Minibinder against a DUF1330 domain-containing protein from Actinomycetes: notes on the design run

A leucine near the end of one of the target's helices is the landmark of this site. The helix leading up to it offers alanines, a valine and two glutamines, and just past it a glycine loop turns into a strand that carries two histidines. The target is a DUF1330 domain-containing protein from Actinomycetes, and the sequence used may be only one domain of it.

Target sequence: MPAYVIVNFDVLDEVAGAAYAVAAQQSILAYGGHHLIAGPVPEPAEGSWDSAGFAVIEFPDMVTIKTWYDSSEYRRARDIREGKARVSMLFVDGISPGGFSHQAQ

The binder was an 82-residue minibinder that met this surface with two helices.

Starting binder sequence: HRLSPEELREARRRERRRERAGSRYVKEQQKRIFREEQERKGLSGEAAERRQRRANRRLDRGFDEFDKKIPEYADEIVDEAQ

The two are predicted to dock like this:
């Protein structure tokens, strides 16, 4: 079942942020990930929200997310953003869109 | 159960289109984020617009280099799912 990386972020150095975006995208695609949401500030309906950036990235499963996060490809991207962005990142297990269904072979 | 040669070619084309569309979307959102961060810092005027144009060019160049590898990445995803 797909799993998701959910990210809140604030870019402190826009040059590093741009470089990170390129390296991160490469690492995500190399591990079969795809952005579902990339970038806009969420519109709060209730409560408060204080991050400028928000992303949701879908991967094939939770094991793949953890492999990607620890990969040399993502480590390179992570090094680019070190000290240059504030990041909160969550990994969330998911279910198929549209709920449970029979899968035909 | 393996895809036929025709089905495999179509799956590769579909995955390449998906990757290109996603890459373009991410790049444009990063341009928007850059502008929003400048605004949060109170930066405006011609200096801010020049910084934005430089950032846009950097993002365009970086994603252009990545986009050259999209066929390889997309094909690998489809082939590994085989």
């Amino acid at each position: 079942m797909p799993a998701y990386v959910i990210v809140n972020f604030d870019v402190l150095d826009e040059v590093a942020g741009a470089a990170y975006a390129v390296a991160a995208q490469q690492s995500i695609l190399a591990y079969g990930g795809h952005h579902l949401i990339a970038g806009p500030v969420p519109e709060p309906a209730e409560g408060s929200w204080d991050s400028a950036g928000f992303a949701v990235i879908e991967f094939p499963d939770m094991v793949t997310i953890k492999t990607w996060y620890d990969s040399s490809e993502y480590r390179r991207a992570r090094d680019i953003r070190e000290g240059k962005a504030r990041v909160s990142m969550l990994f969330v297990d998911g279910i198929s869109p549209g709920g449970f269904s029979h899968q035909a072979q | 159960h393996r895809l036929s040669p025709e089905e495999l070619r179509e799956a590769r084309r579909r995955e390449r289109r998906r990757e290109r569309a996603g890459s373009r979307y991410v790049k444009e959102q990063q341009k928007r984020i850059f502008r929003e961060e400048q605004e949060r810092k109170g930066l405006s005027g011609e200096a801010a617009e020049r910084r934005q144009r430089r950032a846009n060019r950097r993002l365009d160049r970086g994603f252009d280099e990545f986009d050259k590898k999209i066929p390889e990445y997309a094909d690998e995803i489809v082939d590994e799912a085989q």

The landmark leucine is target L29. In the starting model, binder helix 2 ran along the target helix, with L59 on A18, F63 on A21, V22 and Q25, and F66 on Q25, Q26 and L29. Binder helix 1 crossed to the strand, where V26 met H35 and A38, and reached the acidic residues D10 and E14. Every statement about binding on this page was inferred from predicted structures, and nothing was measured. Each candidate was compared with the template, meaning the best design so far.

The first candidate carried E37N, on binder helix 1. Probably, the change left the binder holding the target far more tightly, and it became the template. E37 had rested on target V11 with its negative charge close to D10, a like charge. N37 still lay against V11, added a hydrogen bond to the V11 backbone, and both touched and hydrogen-bonded E14. Losing a negative charge beside an acidic patch is a likely reason for the gain.

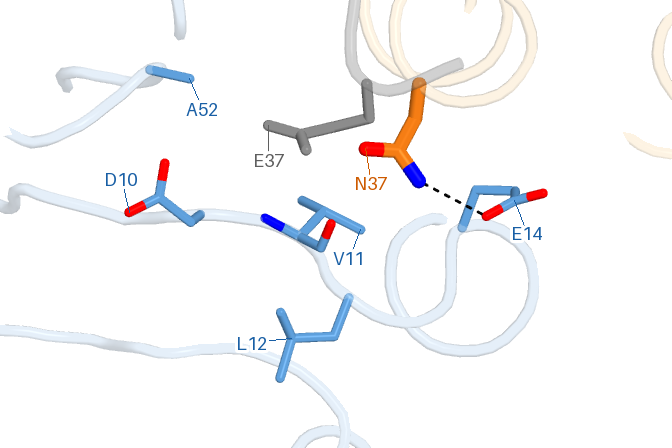
E37N, with the old side chain in gray, the new one in orange and target residues D10, V11, L12, E14 and A52 in blue. In every panel, a dashed line is a polar contact in that particular model; the text goes by what most predictions agree on, which may be fewer bonds.

The next candidate carried E36A, one position earlier on the same helix. Against the target, it was predicted to make a far worse binder, so the template stayed as it was. E36 had only grazed target V41, and with A36 the model no longer placed the binder with confidence. So slight a contact does not explain so large a loss.

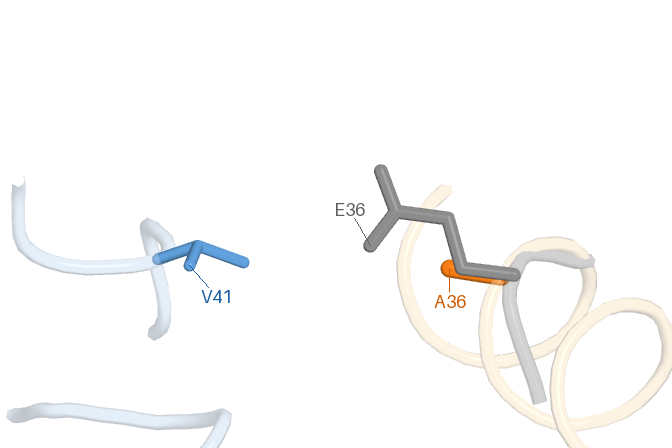
E36A laid onto the earlier design's pose, near target V41.

Next came E19Y, toward the start of binder helix 1. Applied to this binder, the change was predicted to be about neutral for binding, and the template was kept. E19 had made only light contact with target L29. Y19 lay against L29, G33 and H34 and hydrogen-bonded the G32 backbone, while I33 of the binder traded G39 for V11. The larger aromatic side chain reached more of the target, but the added contact brought no clear predicted gain.

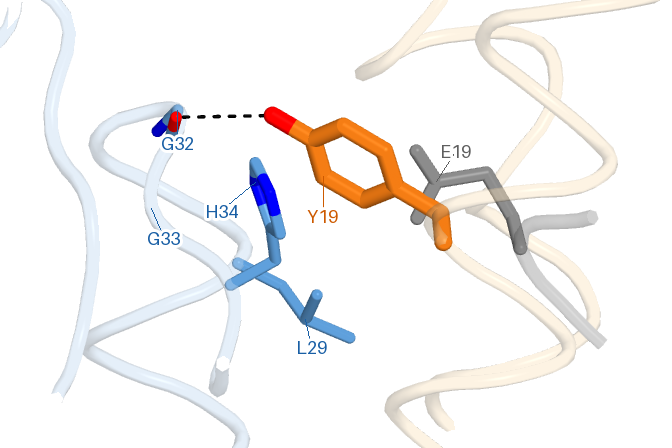
E19Y beside target residues L29, G32, G33 and H34.

The following candidate carried F66L, on binder helix 2. Probably, it left the binder holding the target far more tightly, and F66L joined E37N in the template. Both side chains touched the same target residues, Q25, Q26 and L29. Elsewhere, binder E19 settled on L29, S23 hydrogen-bonded Q25, and F34 moved from V15 to V11, while R32 lost a hydrogen bond to the G39 backbone and N37 its packing on E14. The smaller, still greasy leucine may simply have fitted better, though the contacts alone do not prove it.

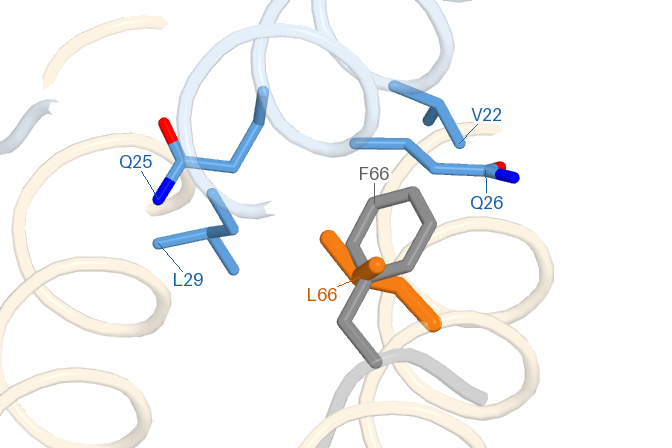
F66L with target residues V22, Q25, Q26 and L29.

Another candidate carried I33F, on binder helix 1. Against the target, it was predicted to make a worse binder, and the template stood. I33 had rested on target F9. F33 kept that contact and added V11 and G53, and binder K41 gained a hydrogen bond to the V11 backbone, but R18 came away from H34. The bulk of the ring may have cost more than its extra contacts returned.

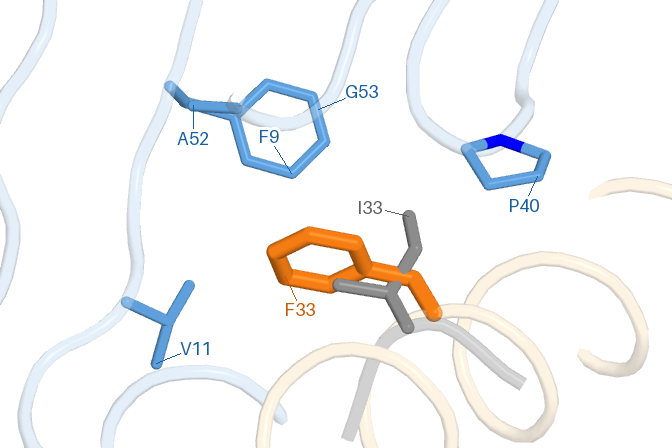
I33F with target residues F9, V11, P40, A52 and G53.

R32Y followed, one position earlier. Applied to this binder, the change was predicted to be strongly detrimental to binding, so the template did not move. R32 had brushed target G39 and P40, and the tyrosine version gave no pose the model trusted. The swap removed a positive charge and added an aromatic ring, but the faint original contact does not say which mattered.

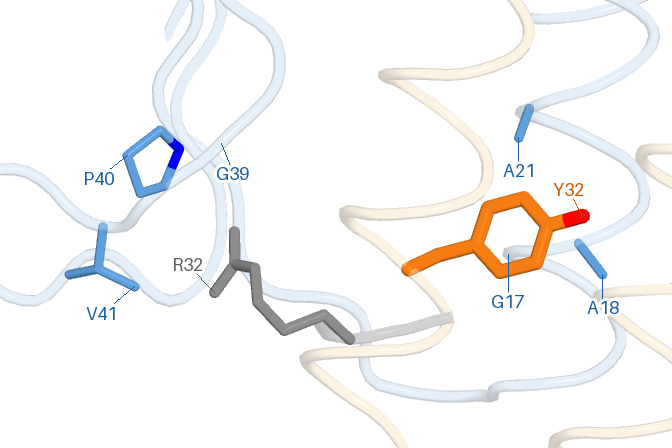
R32Y laid onto the earlier design's pose, with target residues G17, A18, A21, G39, P40 and V41.

The next candidate returned to position 37 with N37F. Probably, it left the binder holding the target far less tightly, and N37 stayed in the template. N37 had been hydrogen-bonded to the backbone of target V11. A phenylalanine side chain cannot make that bond, which may be part of the reason the model lost its confidence in the pose.

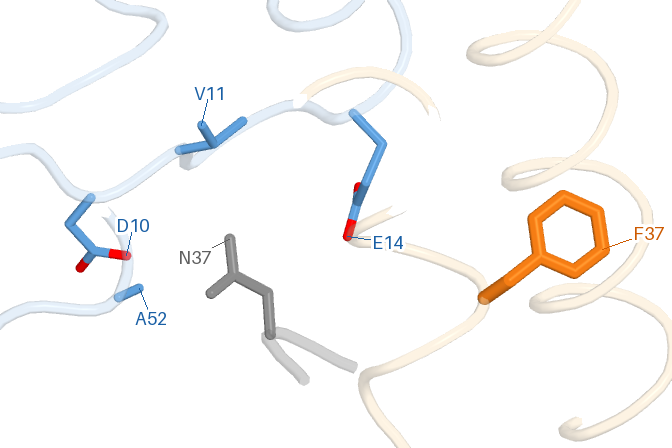
N37F laid onto the earlier design's pose, with target residues D10, V11, E14 and A52.

Position 66 came up again with L66E. Against the target, the change was predicted to make a far worse binder, and L66 was kept. The leucine had covered target Q25, Q26 and L29, whereas the glutamate touched only V22. Binder Y25 gained H35 and K69 gained Q26, but F34 dropped V11, G17 and A18. A charged side chain probably suits this greasy stretch badly.

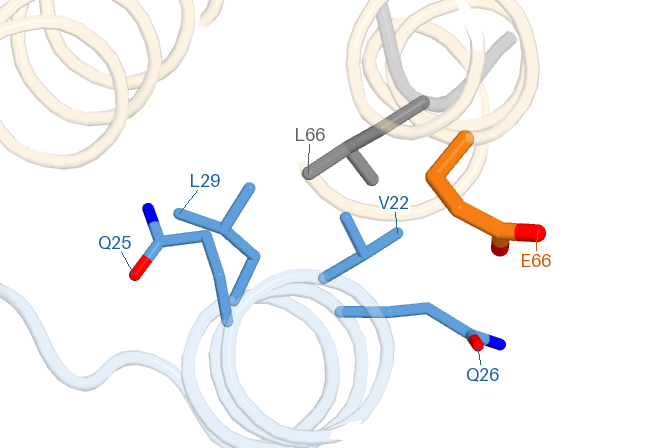
L66E with target residues V22, Q25, Q26 and L29.

Then came V26S, in the middle of binder helix 1. Applied to this binder, the change was predicted to be strongly detrimental to binding, and the template was kept. V26 had rested on target H35, and the serine version had no dependable pose. Serine is smaller and more polar than valine, so a loss of greasy contact is a plausible cause.

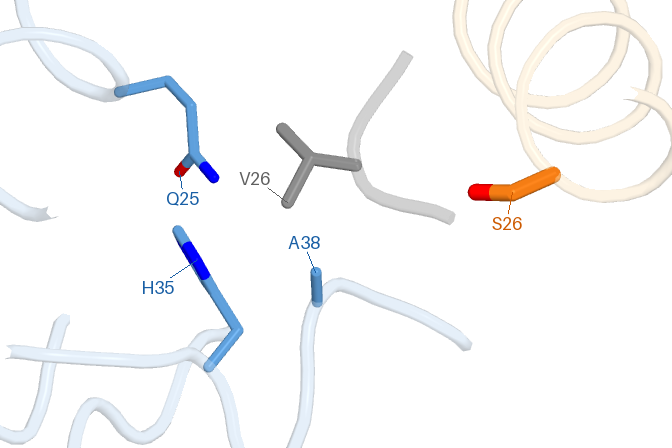
V26S laid onto the earlier design's pose, with target residues Q25, H35 and A38.

The next candidate carried F63L, one helical turn before L66. Probably, it left the binder holding the target far less tightly, and F63 stayed. The phenylalanine had covered target A21, V22 and Q25, and the leucine kept V22 and Q25 but not A21. Elsewhere the binder lost the S23 hydrogen bond to Q25, the R51 salt bridge with E14 and the contact of I70 with L29. The same swap had gone the other way at position 66, so here the larger ring seemed to be needed to fill the space.

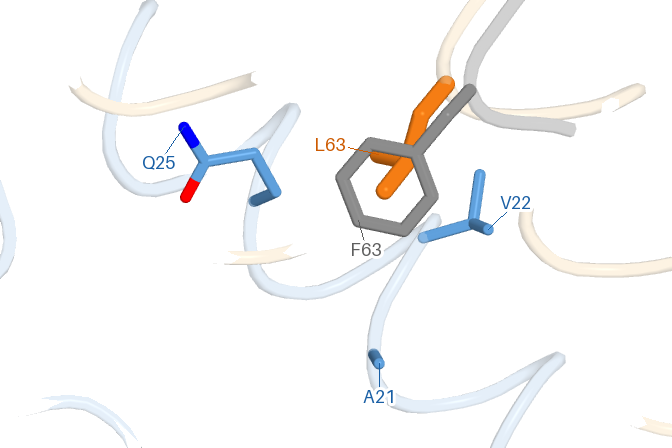
F63L with target residues A21, V22 and Q25.

Y73I followed, further along binder helix 2. Against the target, the change was predicted to make a better binder, a plain gain, and the template now carried E37N+F66L+Y73I. Y73 had touched target Q26, L29 and A30 and hydrogen-bonded Q26, while I73 touched only L29. Binder I33 also let go of F9, and F34 of V11 and G17. The candidate improved despite fewer contacts, perhaps because a wholly greasy side chain suited L29 better than a tyrosine with its polar hydroxyl.

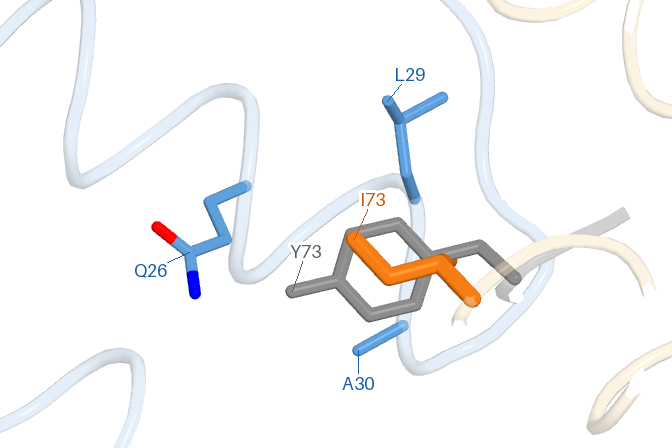
Y73I with target residues Q26, L29 and A30.

The next candidate carried R18N, near the start of binder helix 1. Applied to this binder, the change was predicted to be about neutral for binding, and the template was kept. R18 had hydrogen-bonded target H34, and N18 held no lasting contact. Binder I33 regained F9 and R40 settled on A52, which may have offset the loss.

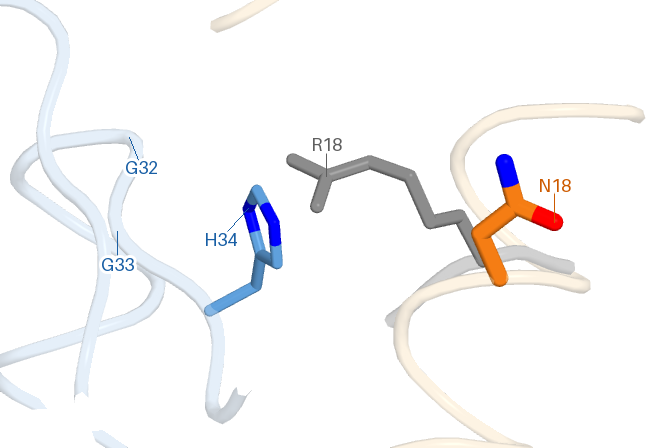
R18N with target residues G32, G33 and H34.

Another candidate carried G62E, beside F63 on binder helix 2. Probably, it left the binder holding the target far less tightly, and the glycine was kept. G62 had just touched target V22. E62 lay against V22, and the whole pose shifted: Y25 and Q29 lost their hydrogen bonds to the A38 backbone, Q29 bonded the F54 backbone instead, and I33 left G39 for F9 and V11. A large, charged side chain in place of a glycine probably pushed the helix out of position.

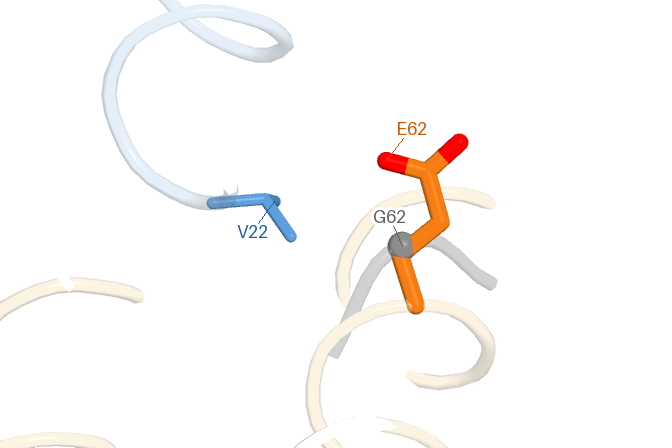
G62E beside target V22.

I77V came next, near the end of binder helix 2. Against the target, it was predicted to make an essentially unchanged binder, and the template stood. I77 had lightly touched target L29, A30, Y31 and G32, and V77 rested on A30 and G32. Binder I33 gained F9, R40 gained A52 and R51 gained a salt bridge with E14, while R18 lost its bond to H34. Both side chains are greasy and close in size, which fits the small effect.

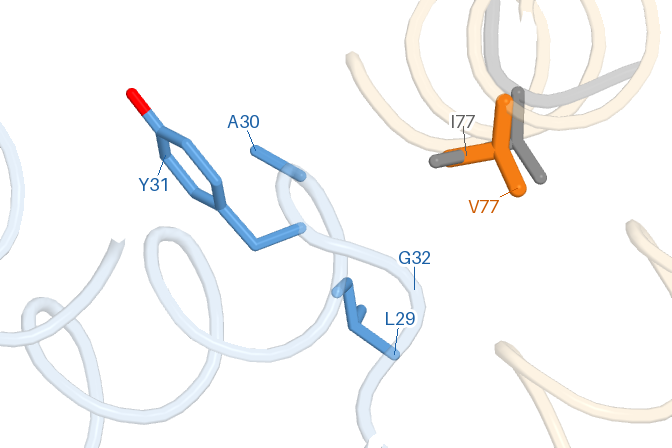
I77V with target residues L29, A30, Y31 and G32.

The following candidate carried R58G, early in binder helix 2. Applied to this binder, the change was predicted to be about neutral for binding, and R58 stayed. The arginine had lain across target V15 and A18, and the glycine only skimmed A18 and V22. Binder I33 picked up F9, and F34 picked up V11 and G17. The arginine's contacts seemed to contribute little.

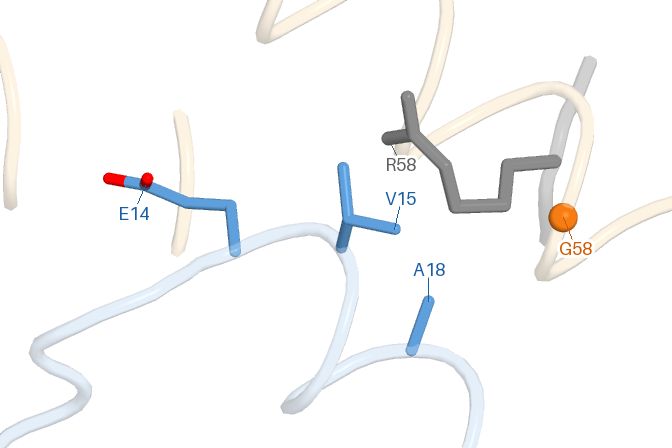
R58G with target residues E14, V15 and A18.

R32Y then appeared a second time, now on the template that included F66L and Y73I. Probably, it again left the binder holding the target far less tightly, and R32 was kept. The arginine had only skimmed target P40, and the tyrosine once more left the model without a settled pose. The repeat strengthened the case against tyrosine here without explaining it.

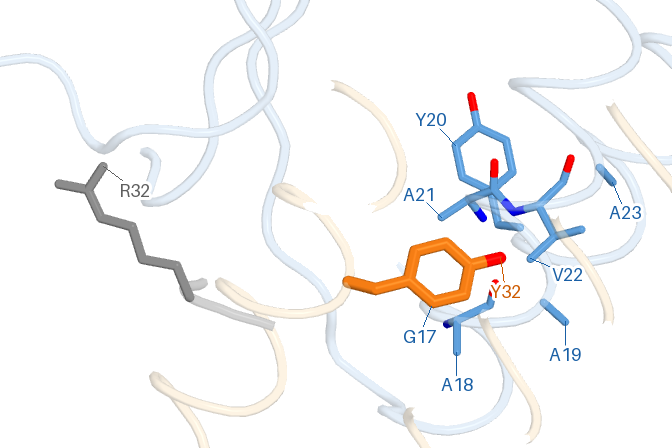
R32Y laid onto the later template's pose, with target residues G17, A18, A19, Y20, A21, V22 and A23.

The next candidate carried F34W, on binder helix 1. Against the target, it was predicted to make a binder about as good as the template, which was kept. F34 had rested on target E14, and W34 added G17 and A18. Binder Y25 gained I37 and A55 gained E14, while R58 lost V15. One large aromatic replaced another, so a small effect is unsurprising.

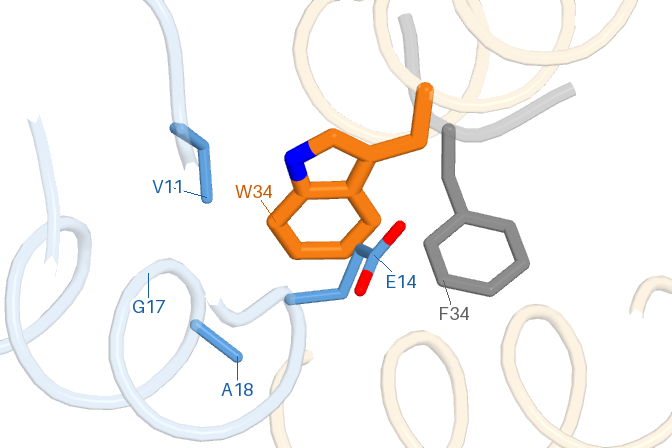
F34W with target residues V11, E14, G17 and A18.

Position 58 returned with R58N. Applied to this binder, the change was predicted to be about neutral for binding, and the arginine stayed. Its contacts with target V15 and A18 vanished, and N58 made none that lasted. With glycine and asparagine both tolerated, this position looked undemanding.

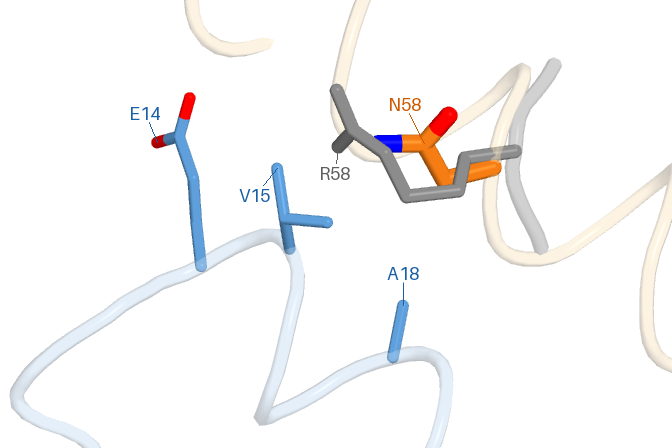
R58N with target residues E14, V15 and A18.

Then came I73R, back on binder helix 2. Probably, it left the binder holding the target far less tightly, and I73 was kept. R73 still lay against target L29, and binder I33 regained F9 and F34 regained V11 and G17. However, Q29 lost its hydrogen bond to the A38 backbone, R58 lost V15 and I70 lost L29. A positive charge set against a leucine is a likely part of the problem.

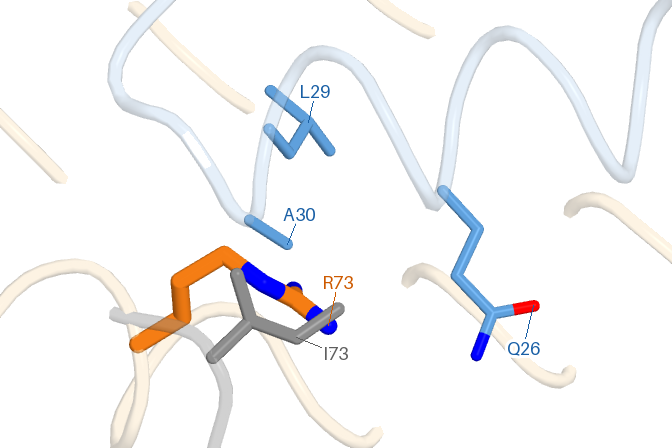
I73R with target residues Q26, L29 and A30.

The overall best was therefore the template carrying E37N+F66L+Y73I, predicted to bind far better than the starting design, with a confidently modelled interface.

Final binder sequence: HRLSPEELREARRRERRRERAGSRYVKEQQKRIFRENQERKGLSGEAAERRQRRANRRLDRGFDELDKKIPEIADEIVDEAQ

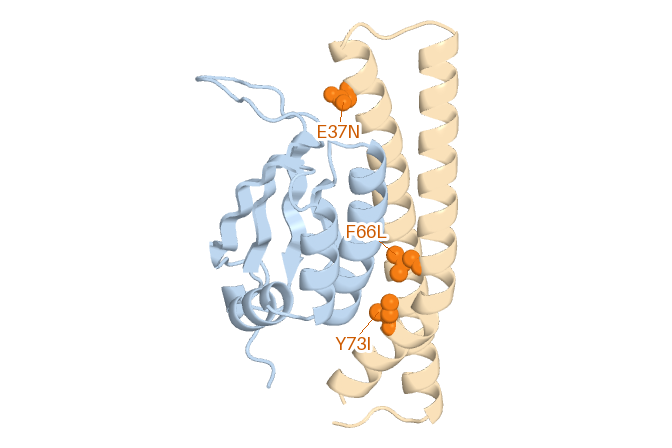
The whole final complex, with the target in pale blue, the binder in pale orange and the side chains that differ from the start as orange spheres.

What the predictions favor for this target is a greasy helix 2 laid along the target helix. Position 66 should be aliphatic: leucine did far better than phenylalanine against Q25, Q26 and L29, and glutamate failed. Position 73 also favors an aliphatic side chain on L29, with isoleucine ahead of tyrosine and far ahead of arginine. Position 63 is the exception, where phenylalanine was preferred to leucine over A21, V22 and Q25. Position 62 should stay small, since glutamate there displaced the pose.

On helix 1, the predictions favor valine at 26 against H35, and isoleucine rather than phenylalanine at 33. Near D10 and E14, position 37 favors a neutral, polar side chain: asparagine beat both glutamate and phenylalanine. The reason is less certain than the ranking, because N37 had no listed contact left in the final model. E36 and R32 are best left alone, although their faint contacts do not show why.

Positions 18, 19, 34, 58 and 77 tolerated the few changes tried there, which makes them reasonable places to vary for other purposes. The main things to avoid are charge against the target's greasy helix face, extra bulk at 33 and 62, and the assumption that more contacts mean tighter binding. Y73I was predicted to improve the binder with fewer contacts, and E19Y added several for no clear gain.